# Tuning a nanobody against a DUF7124 protein

The target is a DUF7124 domain-containing protein from unclassified Halobacteriales, possibly just one domain of it: MAPAAGTMTLVIGFGALRRLADPAAAVADAENWSAALGVTAEDGTELRTFLDRNGVDPGFVAGGERLVNALVTVRQRVTTDRHVFVGATPEERSIAENVGWEYLPVEDAAERAGWAITDGGDGTGDGADADINVDGDSEG

The starting binder is a nanobody (VHH): DVQLQESGGGLVQAGGSLRLSCAASGSSIRSYITGWWRQAPGKEREFVARIFPIGVTDLADSVKGRFTISIDSAENTLALQMNRLKPEDTAVYYCFAENRHDYWGQGTQVTVSS

A model of the two together, with the target as the first chain:
């Protein structure tokens, strides 16, 4: 079956998704111009927890797989003109390009699409998991 | 809804260049796949170029290497730089924007003389 002309499958890696200031808004925006939109992570439970907490509703989830396997599977299931992976690391670029996906760093995708990046984007780790409200020392 | 208005069409000699512009209003151009189609007299409308909000582009084979599509987010405009124009590029050029719905401009005439 011929791919649909002028269409894109977009997959956002969890490392990239976590760097967006408003991942729900970014995903909702991308669904307006992507024929298929997914997110992926090797840790499927962590991804689903993140999606639930942030209200992120992608068209599909490819969690709990190695990146190479997720991208190969998506390319086989979804035939579009373009397959673009938005990622956060040079290793992800290498993996995506080796299996026929175009790669775009999240900083570039966000700048072009108008998605805000968090200030602590280079600080990997779960500092943003804790909702540390600024008045934790207040006596209330 | 987005409203689209083309400009920049005109008459040019073969080998020349033109730059088409498409001003978007009512919505951000970055919310859409945008691009250009053209229609020559007596022919069906055909795809020329498109650009996705993340900057990925697609061009028809007949214009690759000669045309460049771009977005100016600050001006909320789409541009088509057309170089090395040929008589077969003569057509009405339509700006389009697409998400769940299609939006079209009114068209701008490009005429390339021999």
């Amino acid at each position: 079956m011929a791919p649909a002309a002028g269409t894109m499958t977009l997959v956002i890696g969890f490392g990239a998704l976590r760097r967006l200031a408003d991942p729900a808004a970014a995903v909702a925006d991308a669904e307006n111009w992507s024929a298929a939109l997914g997110v992926t992570a090797e840790d499927g439970t962590e991804l689903r927890t993140f999606l639930d907490r942030n209200g992120v509703d992608p068209g599909f989830v490819a969690g709990g797989e190695r990146l190479v396997n997720a991208l190969v599977t998506v390319r086989q299931r979804v035939t579009t003109d373009r397959h673009v992976f938005v990622g956060a690391t040079p290793e992800e670029r290498s993996i995506a390009e080796n299996v026929g996906w175009e790669y775009l760093p999240v900083e570039d995708a966000a700048e072009r699409a108008g998605w805000a990046i968090t200030d602590g984007g280079d600080g990997t780790g779960d500092g943003a998991d804790a909702d540390i409200n600024v008045d934790g020392d207040s006596e209330g | 809804d987005v409203q689209l208005q083309e400009s920049g069409g005109g008459l040019v000699q073969a080998g020349g260049s033109l730059r088409l512009s498409c001003a978007a209003s009512g919505s951000s151009i970055r919310s859409y796949i945008t691009g250009w189609w053209r229609q020559a007299p007596g022919k069906e409308r055909e795809f020329v170029a498109r650009i996705f909000p993340i900057g990925v582009t697609d061009l028809a084979d007949s214009v690759k290497g000669r045309f460049t599509i771009s977005i100016d987010s600050a001006e909320n405009t789409l541009a088509l730089q057309m170089n090395r124009l040929k008589p077969e590029d003569t057509a009405v050029y339509y700006c389009f924007a697409e998400n769940r719905h299609d939006y079209w401009g009114q068209g701008t005439q490009v005429t390339v003389s021999s």

Every structure and binding outcome here is a computed prediction, with no assay behind it. Residues are numbered sequentially along each chain, not by an antibody scheme.

The site combines hydrophobic residues, including the target's M8 and L104 on strands and W33 and A109 on helices, with polar ones such as N32, R82 and R112. At the start, the binder's CDR2 loop makes most of the contact: F52, I54 and V56 meet target M8, while P53 and I54 rest against target W33.

1. The first design swaps I29P in CDR1 and F52N and D58E in CDR2, and predicted affinity falls. Binder F52 had rested on target M8, D58 had grazed target G6 and R82, and I29 had no lasting contact. The variant cannot be placed reliably, but asparagine is plausibly a poorer partner for methionine than an aromatic ring is. The starting design stays.

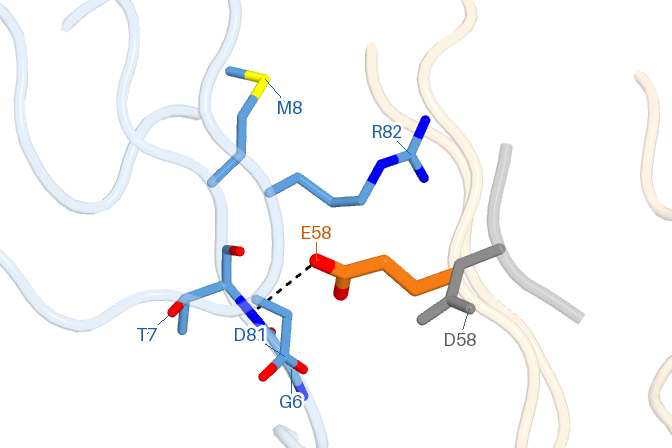
D58E near target G6, D81 and R82, with the old side chain gray, the new one orange and target residues blue. Dashes in these pictures mark polar contacts in a single prediction; the text follows the consensus of the predictions, so the two can differ.

2. With F52W and I54H in CDR2, predicted affinity falls sharply. Binder F52 had touched target M8, and I54 had nestled among target M8, W33, L104 and A109, its backbone hydrogen-bonded to R112. No dependable complex emerges. A polar histidine may suit that greasy patch badly, though the two swaps cannot be judged separately.

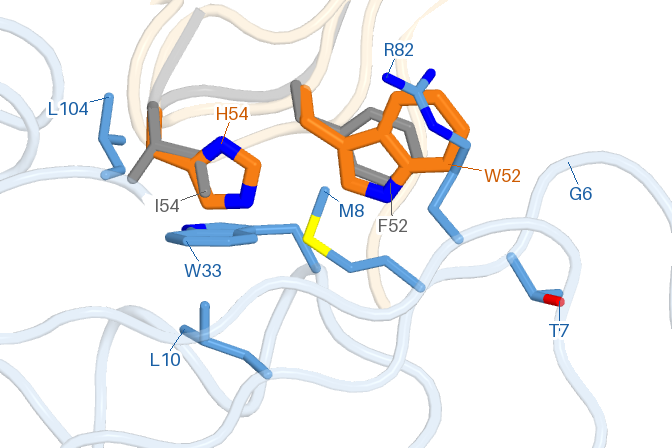
I54H and F52W overlaid on the earlier pose, among target M8, W33 and L104.

3. Pairing Y32D in CDR1 with P53W in CDR2 is predicted to be very damaging. Both old residues faced target W33, the proline closely and the tyrosine only faintly, and the new contacts are uncertain. Proline is compact and restricts the backbone, so tryptophan could both crowd the site and reshape the loop.

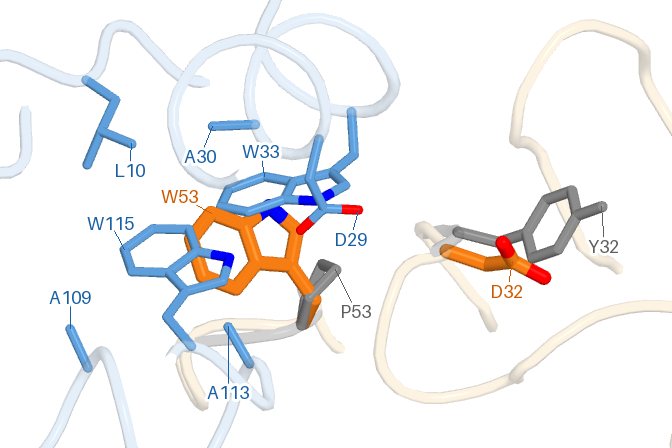
P53W and Y32D overlaid on the earlier pose, near target D29, W33 and A113.

4. Next come R30Y, P53I and T57Y, and predicted affinity drops steeply. In CDR1, R30 had lain against target A113 and G114. In CDR2, P53 had met target W33, and T57 had a backbone hydrogen bond to target R82. Several footholds change at once, and without a trustworthy structure none can be singled out.

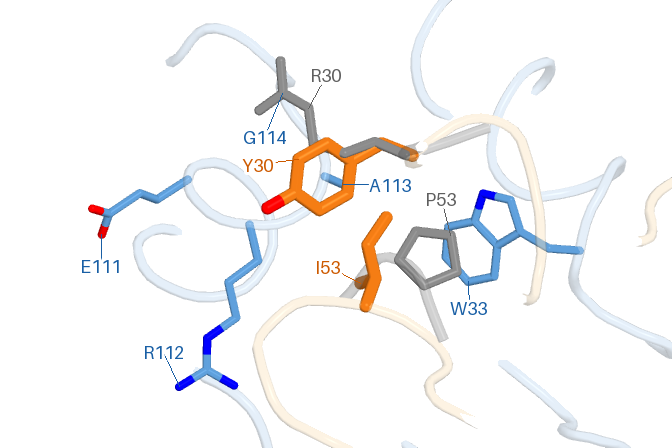
P53I and R30Y overlaid on the earlier pose, beside target W33, A113 and G114.

5. Combining F52W with V56Y in CDR2 is predicted to be advantageous. Both old side chains touched only target M8. Binder W52 now spreads across target G6, T7, M8, W33 and R82 and hydrogen-bonds to the backbone of W33. Binder Y56 reaches target M8, R82, V84, E102 and L104 and hydrogen-bonds to the backbone of Y103. Each ring offers broad packing plus a hydrogen-bond donor, so either could account for the gain. This becomes the best design so far.

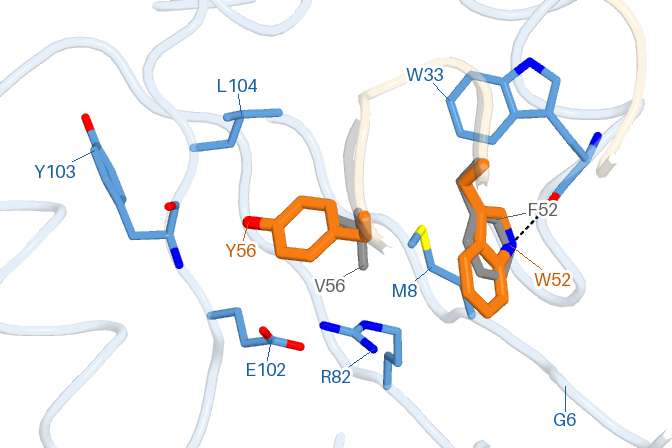
V56Y and F52W with target M8, W33, R82 and Y103.

6. The CDR2 swaps G55S, Y56R and D58K bring a large fall in predicted affinity. Binder G55 had skimmed target R112, Y56 had covered the strands around target M8, and D58 had formed a salt bridge with target R82. The new binding mode is unresolved, but adding positive charges beside that arginine is a likely source of repulsion.

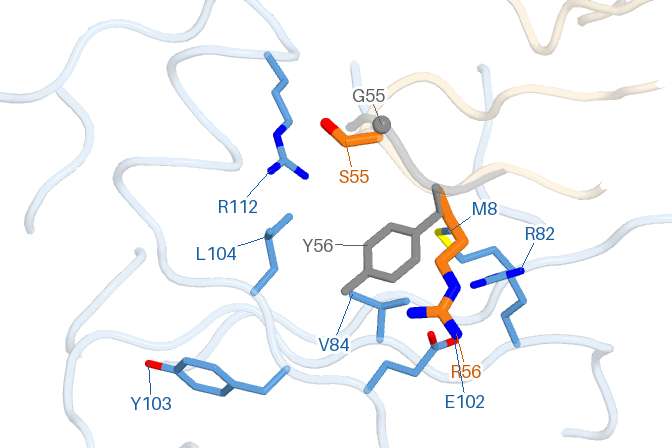
Y56R and G55S overlaid on the earlier pose, near target M8, R82 and R112.

7. A design with R50H and P53R in CDR2 and N99Q in CDR3 is predicted to bind far more weakly. Binder R50 had leaned on target A5 and G6, hydrogen-bonding to the A5 backbone, while P53 met target W33 and N99 met target N32. The variant finds no convincing placement. Trading the rigid proline for a long, charged side chain is one possible cause.

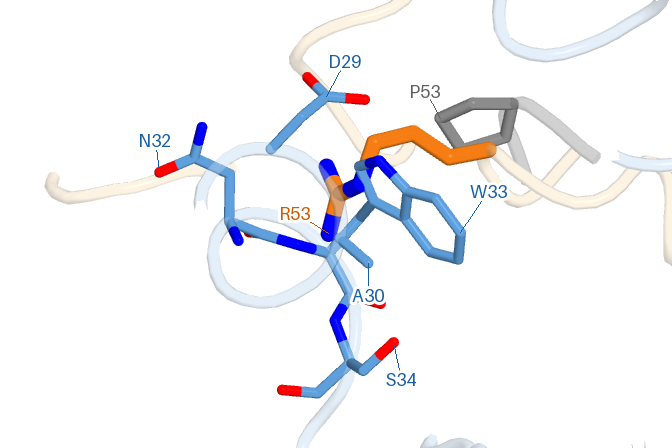
P53R overlaid on the earlier pose, beside target D29, N32 and W33.

8. When W52Y and P53L in CDR2 join D102Q in CDR3, predicted affinity falls a long way. Binder W52 had spanned target G6, T7, M8, W33 and R82, with P53 on target W33 and D102 on target P3. Where the replacements sit is unclear. Tyrosine may cover too little of the tryptophan's footprint, and the proline is again missing.

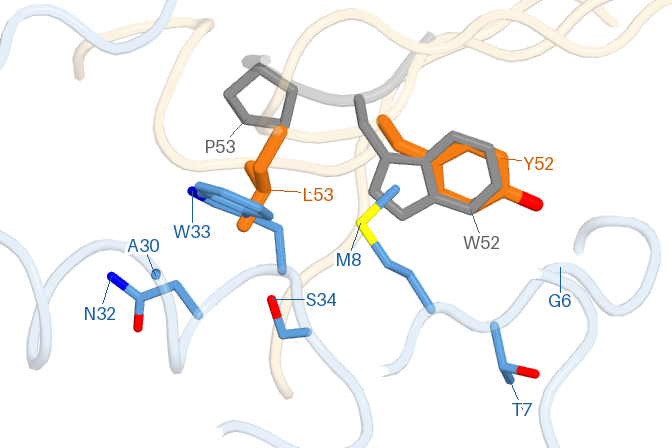
W52Y and P53L overlaid on the earlier pose, with target G6, M8 and W33.

9. Changing only CDR3, with N99L and D102V, is predicted to be strongly damaging. Binder N99 had touched target N32, and D102 had touched target P3. The variant yields no reliable contacts to compare. Leucine may be a poor neighbor for the polar N32, or the two hydrophobic side chains may alter how CDR3 folds.

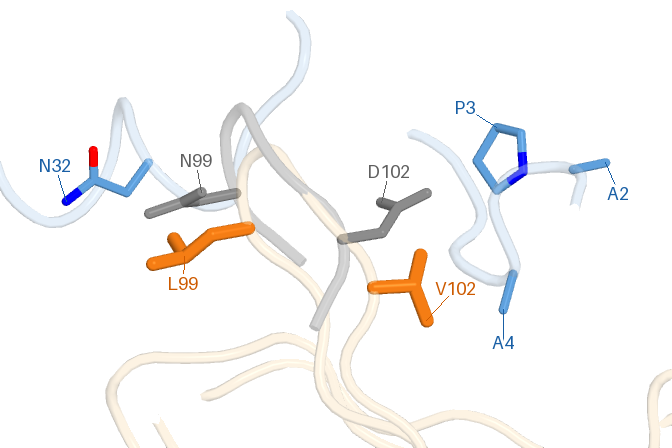
N99L and D102V near target P3 and N32.

10. The swaps Y32R, D58R and D102I, one in each CDR, send predicted affinity far down. Binder Y32 had no persistent partner, D58 had paired with target R82, and D102 had rested on target P3. Although the new complex is uncertain, reversing the charge at position 58 could turn attraction into repulsion, as in design 6.

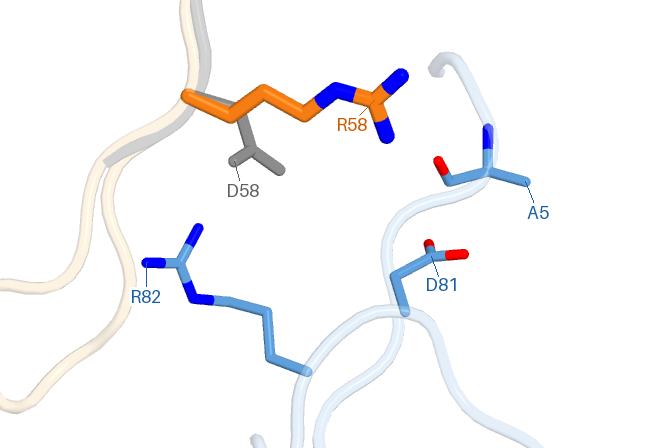
D58R overlaid on the earlier pose, near target A5, D81 and R82.

11. With N99G and D102S in CDR3, predicted affinity rises. Both positions actually give up contact: binder G99 only brushes target N32, and S102 no longer holds target P3. Nearby, however, binder E98 now settles against target A5. The smaller residues may let the loop adjust, though neither swap is tested alone. Both join W52 and Y56 in the best design so far.

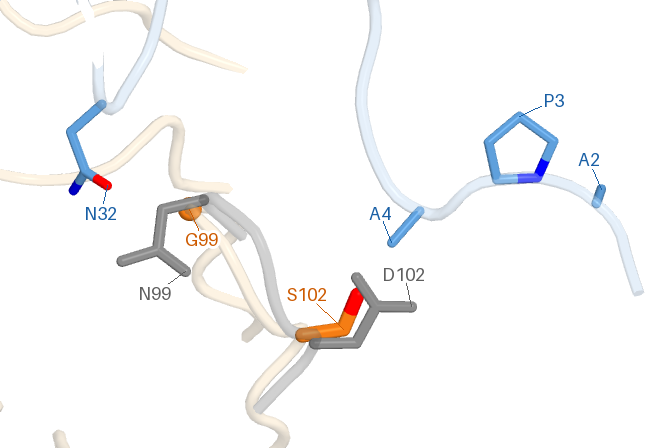
D102S and N99G with target P3, A4 and N32.

12. Introducing S31F in CDR1 and Y56W in CDR2 is predicted to be highly damaging. Binder S31 had a backbone hydrogen bond to target N32, and Y56 had lain across target M8, R82, V84 and E102 while bonding to the Y103 backbone. Both replacements are bulkier, so crowding is a reasonable guess, but there is no firm structure to confirm it.

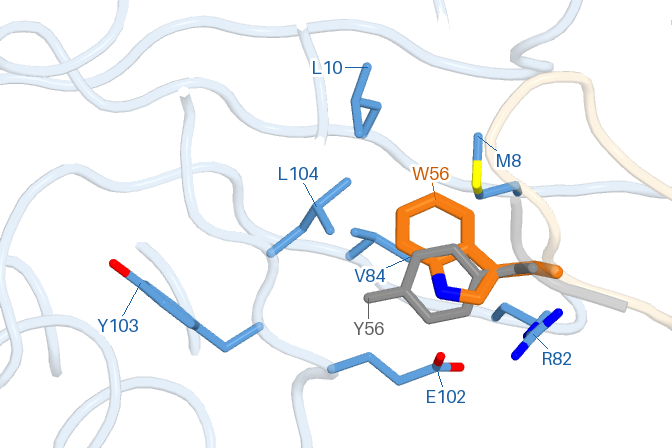
Y56W among target M8, R82, V84, E102 and Y103.

13. The swaps S28P, Y56T and G99Q, one in each CDR, raise predicted affinity. Binder P28, like the serine before it, has no regular target contact. T56 keeps only target M8 from the tyrosine's broad footprint, and Q99 restores packing against target N32. Elsewhere, binder R30 picks up target G114, P53 gains a backbone-to-backbone hydrogen bond with target A113, and I54 reaches target W115. The hydrogen bond from I54 to target R112 and the salt bridge from D58 to target R82 disappear. The binder seems to reseat itself in a way that outweighs these losses, although no single swap can take the credit. All three carry forward in the best design so far.

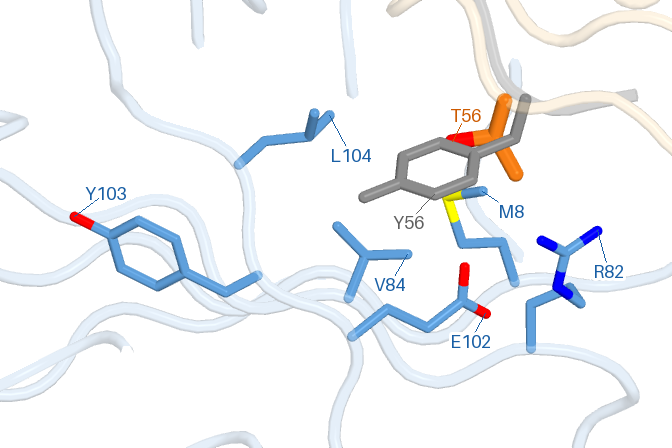
Y56T beside target M8, R82, V84 and E102.

14. A design carrying I33L, G55R and S102A shows a steep fall in predicted affinity. In CDR1, binder I33 had contacted target A5 and W33. G55 in CDR2 had just reached target R112, and S102 in CDR3 had no stable contact. The variant's position is undetermined, but an arginine at 55 would sit near a like charge and remove glycine's backbone freedom.

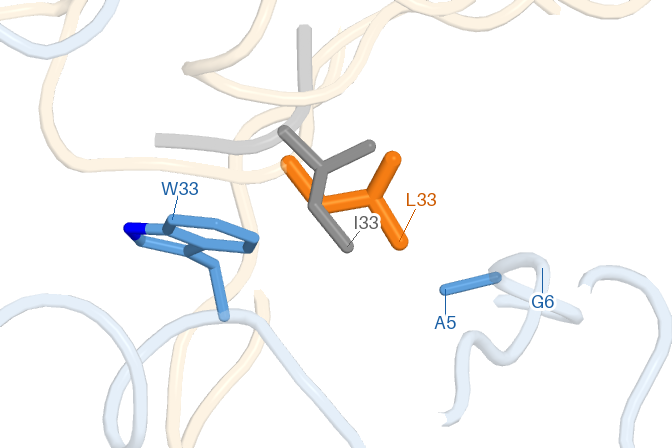
I33L with target A5, G6 and W33.

15. Together, S31R in CDR1 and P53I in CDR2 are predicted to be severely damaging. Binder S31 had lightly touched target D29 and W33, while P53 had pressed on W33 and bonded to the backbone of target A113. No credible arrangement replaces these contacts. Yet another heavy loss without the proline suggests that it shapes CDR2, though it has always changed alongside other residues.

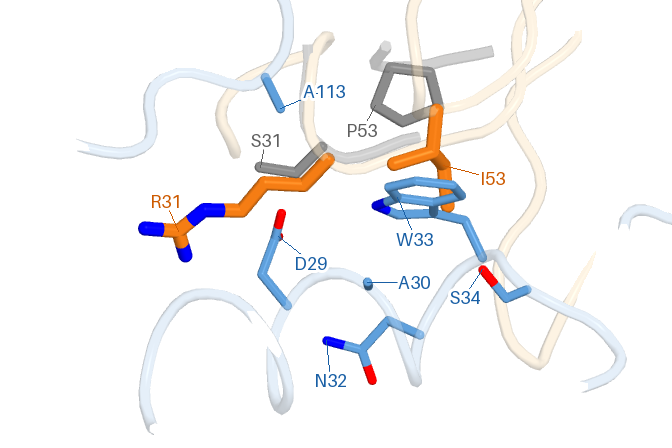
P53I and S31R overlaid on the earlier pose, near target D29, W33 and A113.

16. With S31D and I33F in CDR1, predicted affinity falls sharply. Where serine made only glancing contact, binder D31 puts a negative charge close to target D29. Binder F33 keeps target A5 but trades W33 for G6. Binder W52 also loses target G6 and T7, and framework residue W37 loses target A4. Repulsion and disturbed packing probably outweigh a new salt bridge between binder R50 and target D81.

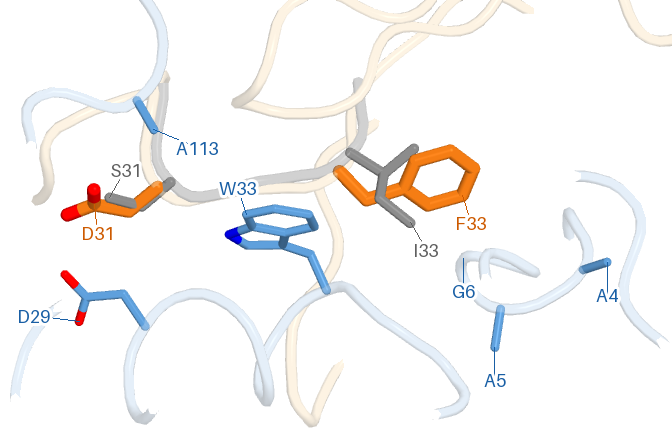
I33F and S31D among target A5, G6, D29 and W33.

17. Swapping I33Q in CDR1 and W52Y in CDR2 is predicted to be very damaging. Binder Q33 keeps target A5 and hydrogen-bonds to the G6 backbone. Y52 hydrogen-bonds to the backbone of target T7, but its packing shrinks to M8. Both let go of target W33, and binder I54 loses target W115. The new hydrogen bonds, even with binder T56 and D58 now engaging target R82, apparently cannot replace that hydrophobic contact.

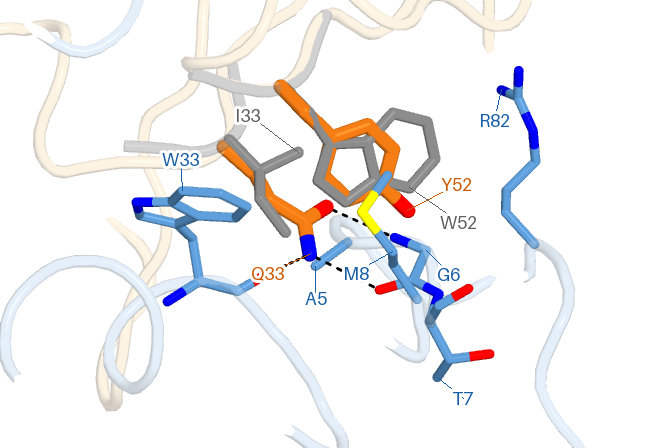
W52Y and I33Q with target G6, T7, M8 and W33.

The overall best is design 13, which carries S28P, F52W, V56T, N99Q and D102S relative to the start. Its predicted affinity is far higher than the starting design's, and its interface is modelled with confidence.

Its sequence is: DVQLQESGGGLVQAGGSLRLSCAASGSPIRSYITGWWRQAPGKEREFVARIWPIGTTDLADSVKGRFTISIDSAENTLALQMNRLKPEDTAVYYCFAEQRHSYWGQGTQVTVSS

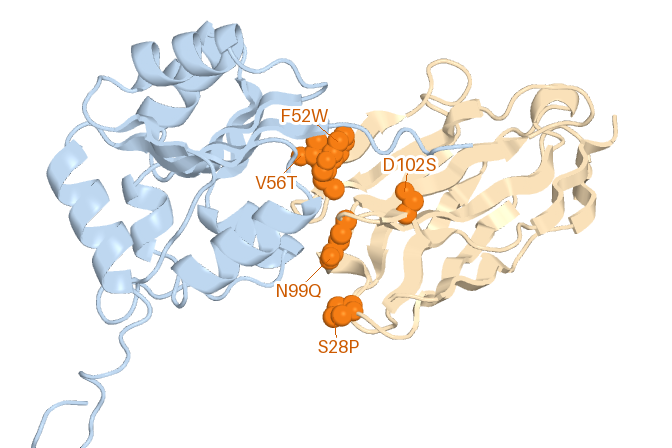
The final complex, with the target pale blue, the binder pale orange and side chains that differ from the start as orange spheres.

The predictions favor a binder that covers target M8 and W33 with well-fitted hydrophobic side chains. CDR2 carries the interface, with a broad tryptophan at 52, a compact proline at 53 and an aliphatic isoleucine at 54, supported by another isoleucine at CDR1 position 33. Position 56 keeps contact with target M8 as either tyrosine or threonine, and the backbone of binder T57 bonds to target R82. Around this core, binder W37, R50, F96 and E98 hold the target's P3 to G6 loop. In CDR3, glutamine or glycine at 99 and serine at 102 appear in the favored designs.

The predictions disfavor replacing binder P53, shrinking W52 or trading packing on target W33 for polar contacts. They also argue against positive charges near target R82 and R112, a negative charge near target D29, and hydrophobic swaps at binder positions 99 and 102. Because every design changes several residues together, these preferences remain inferences from combinations.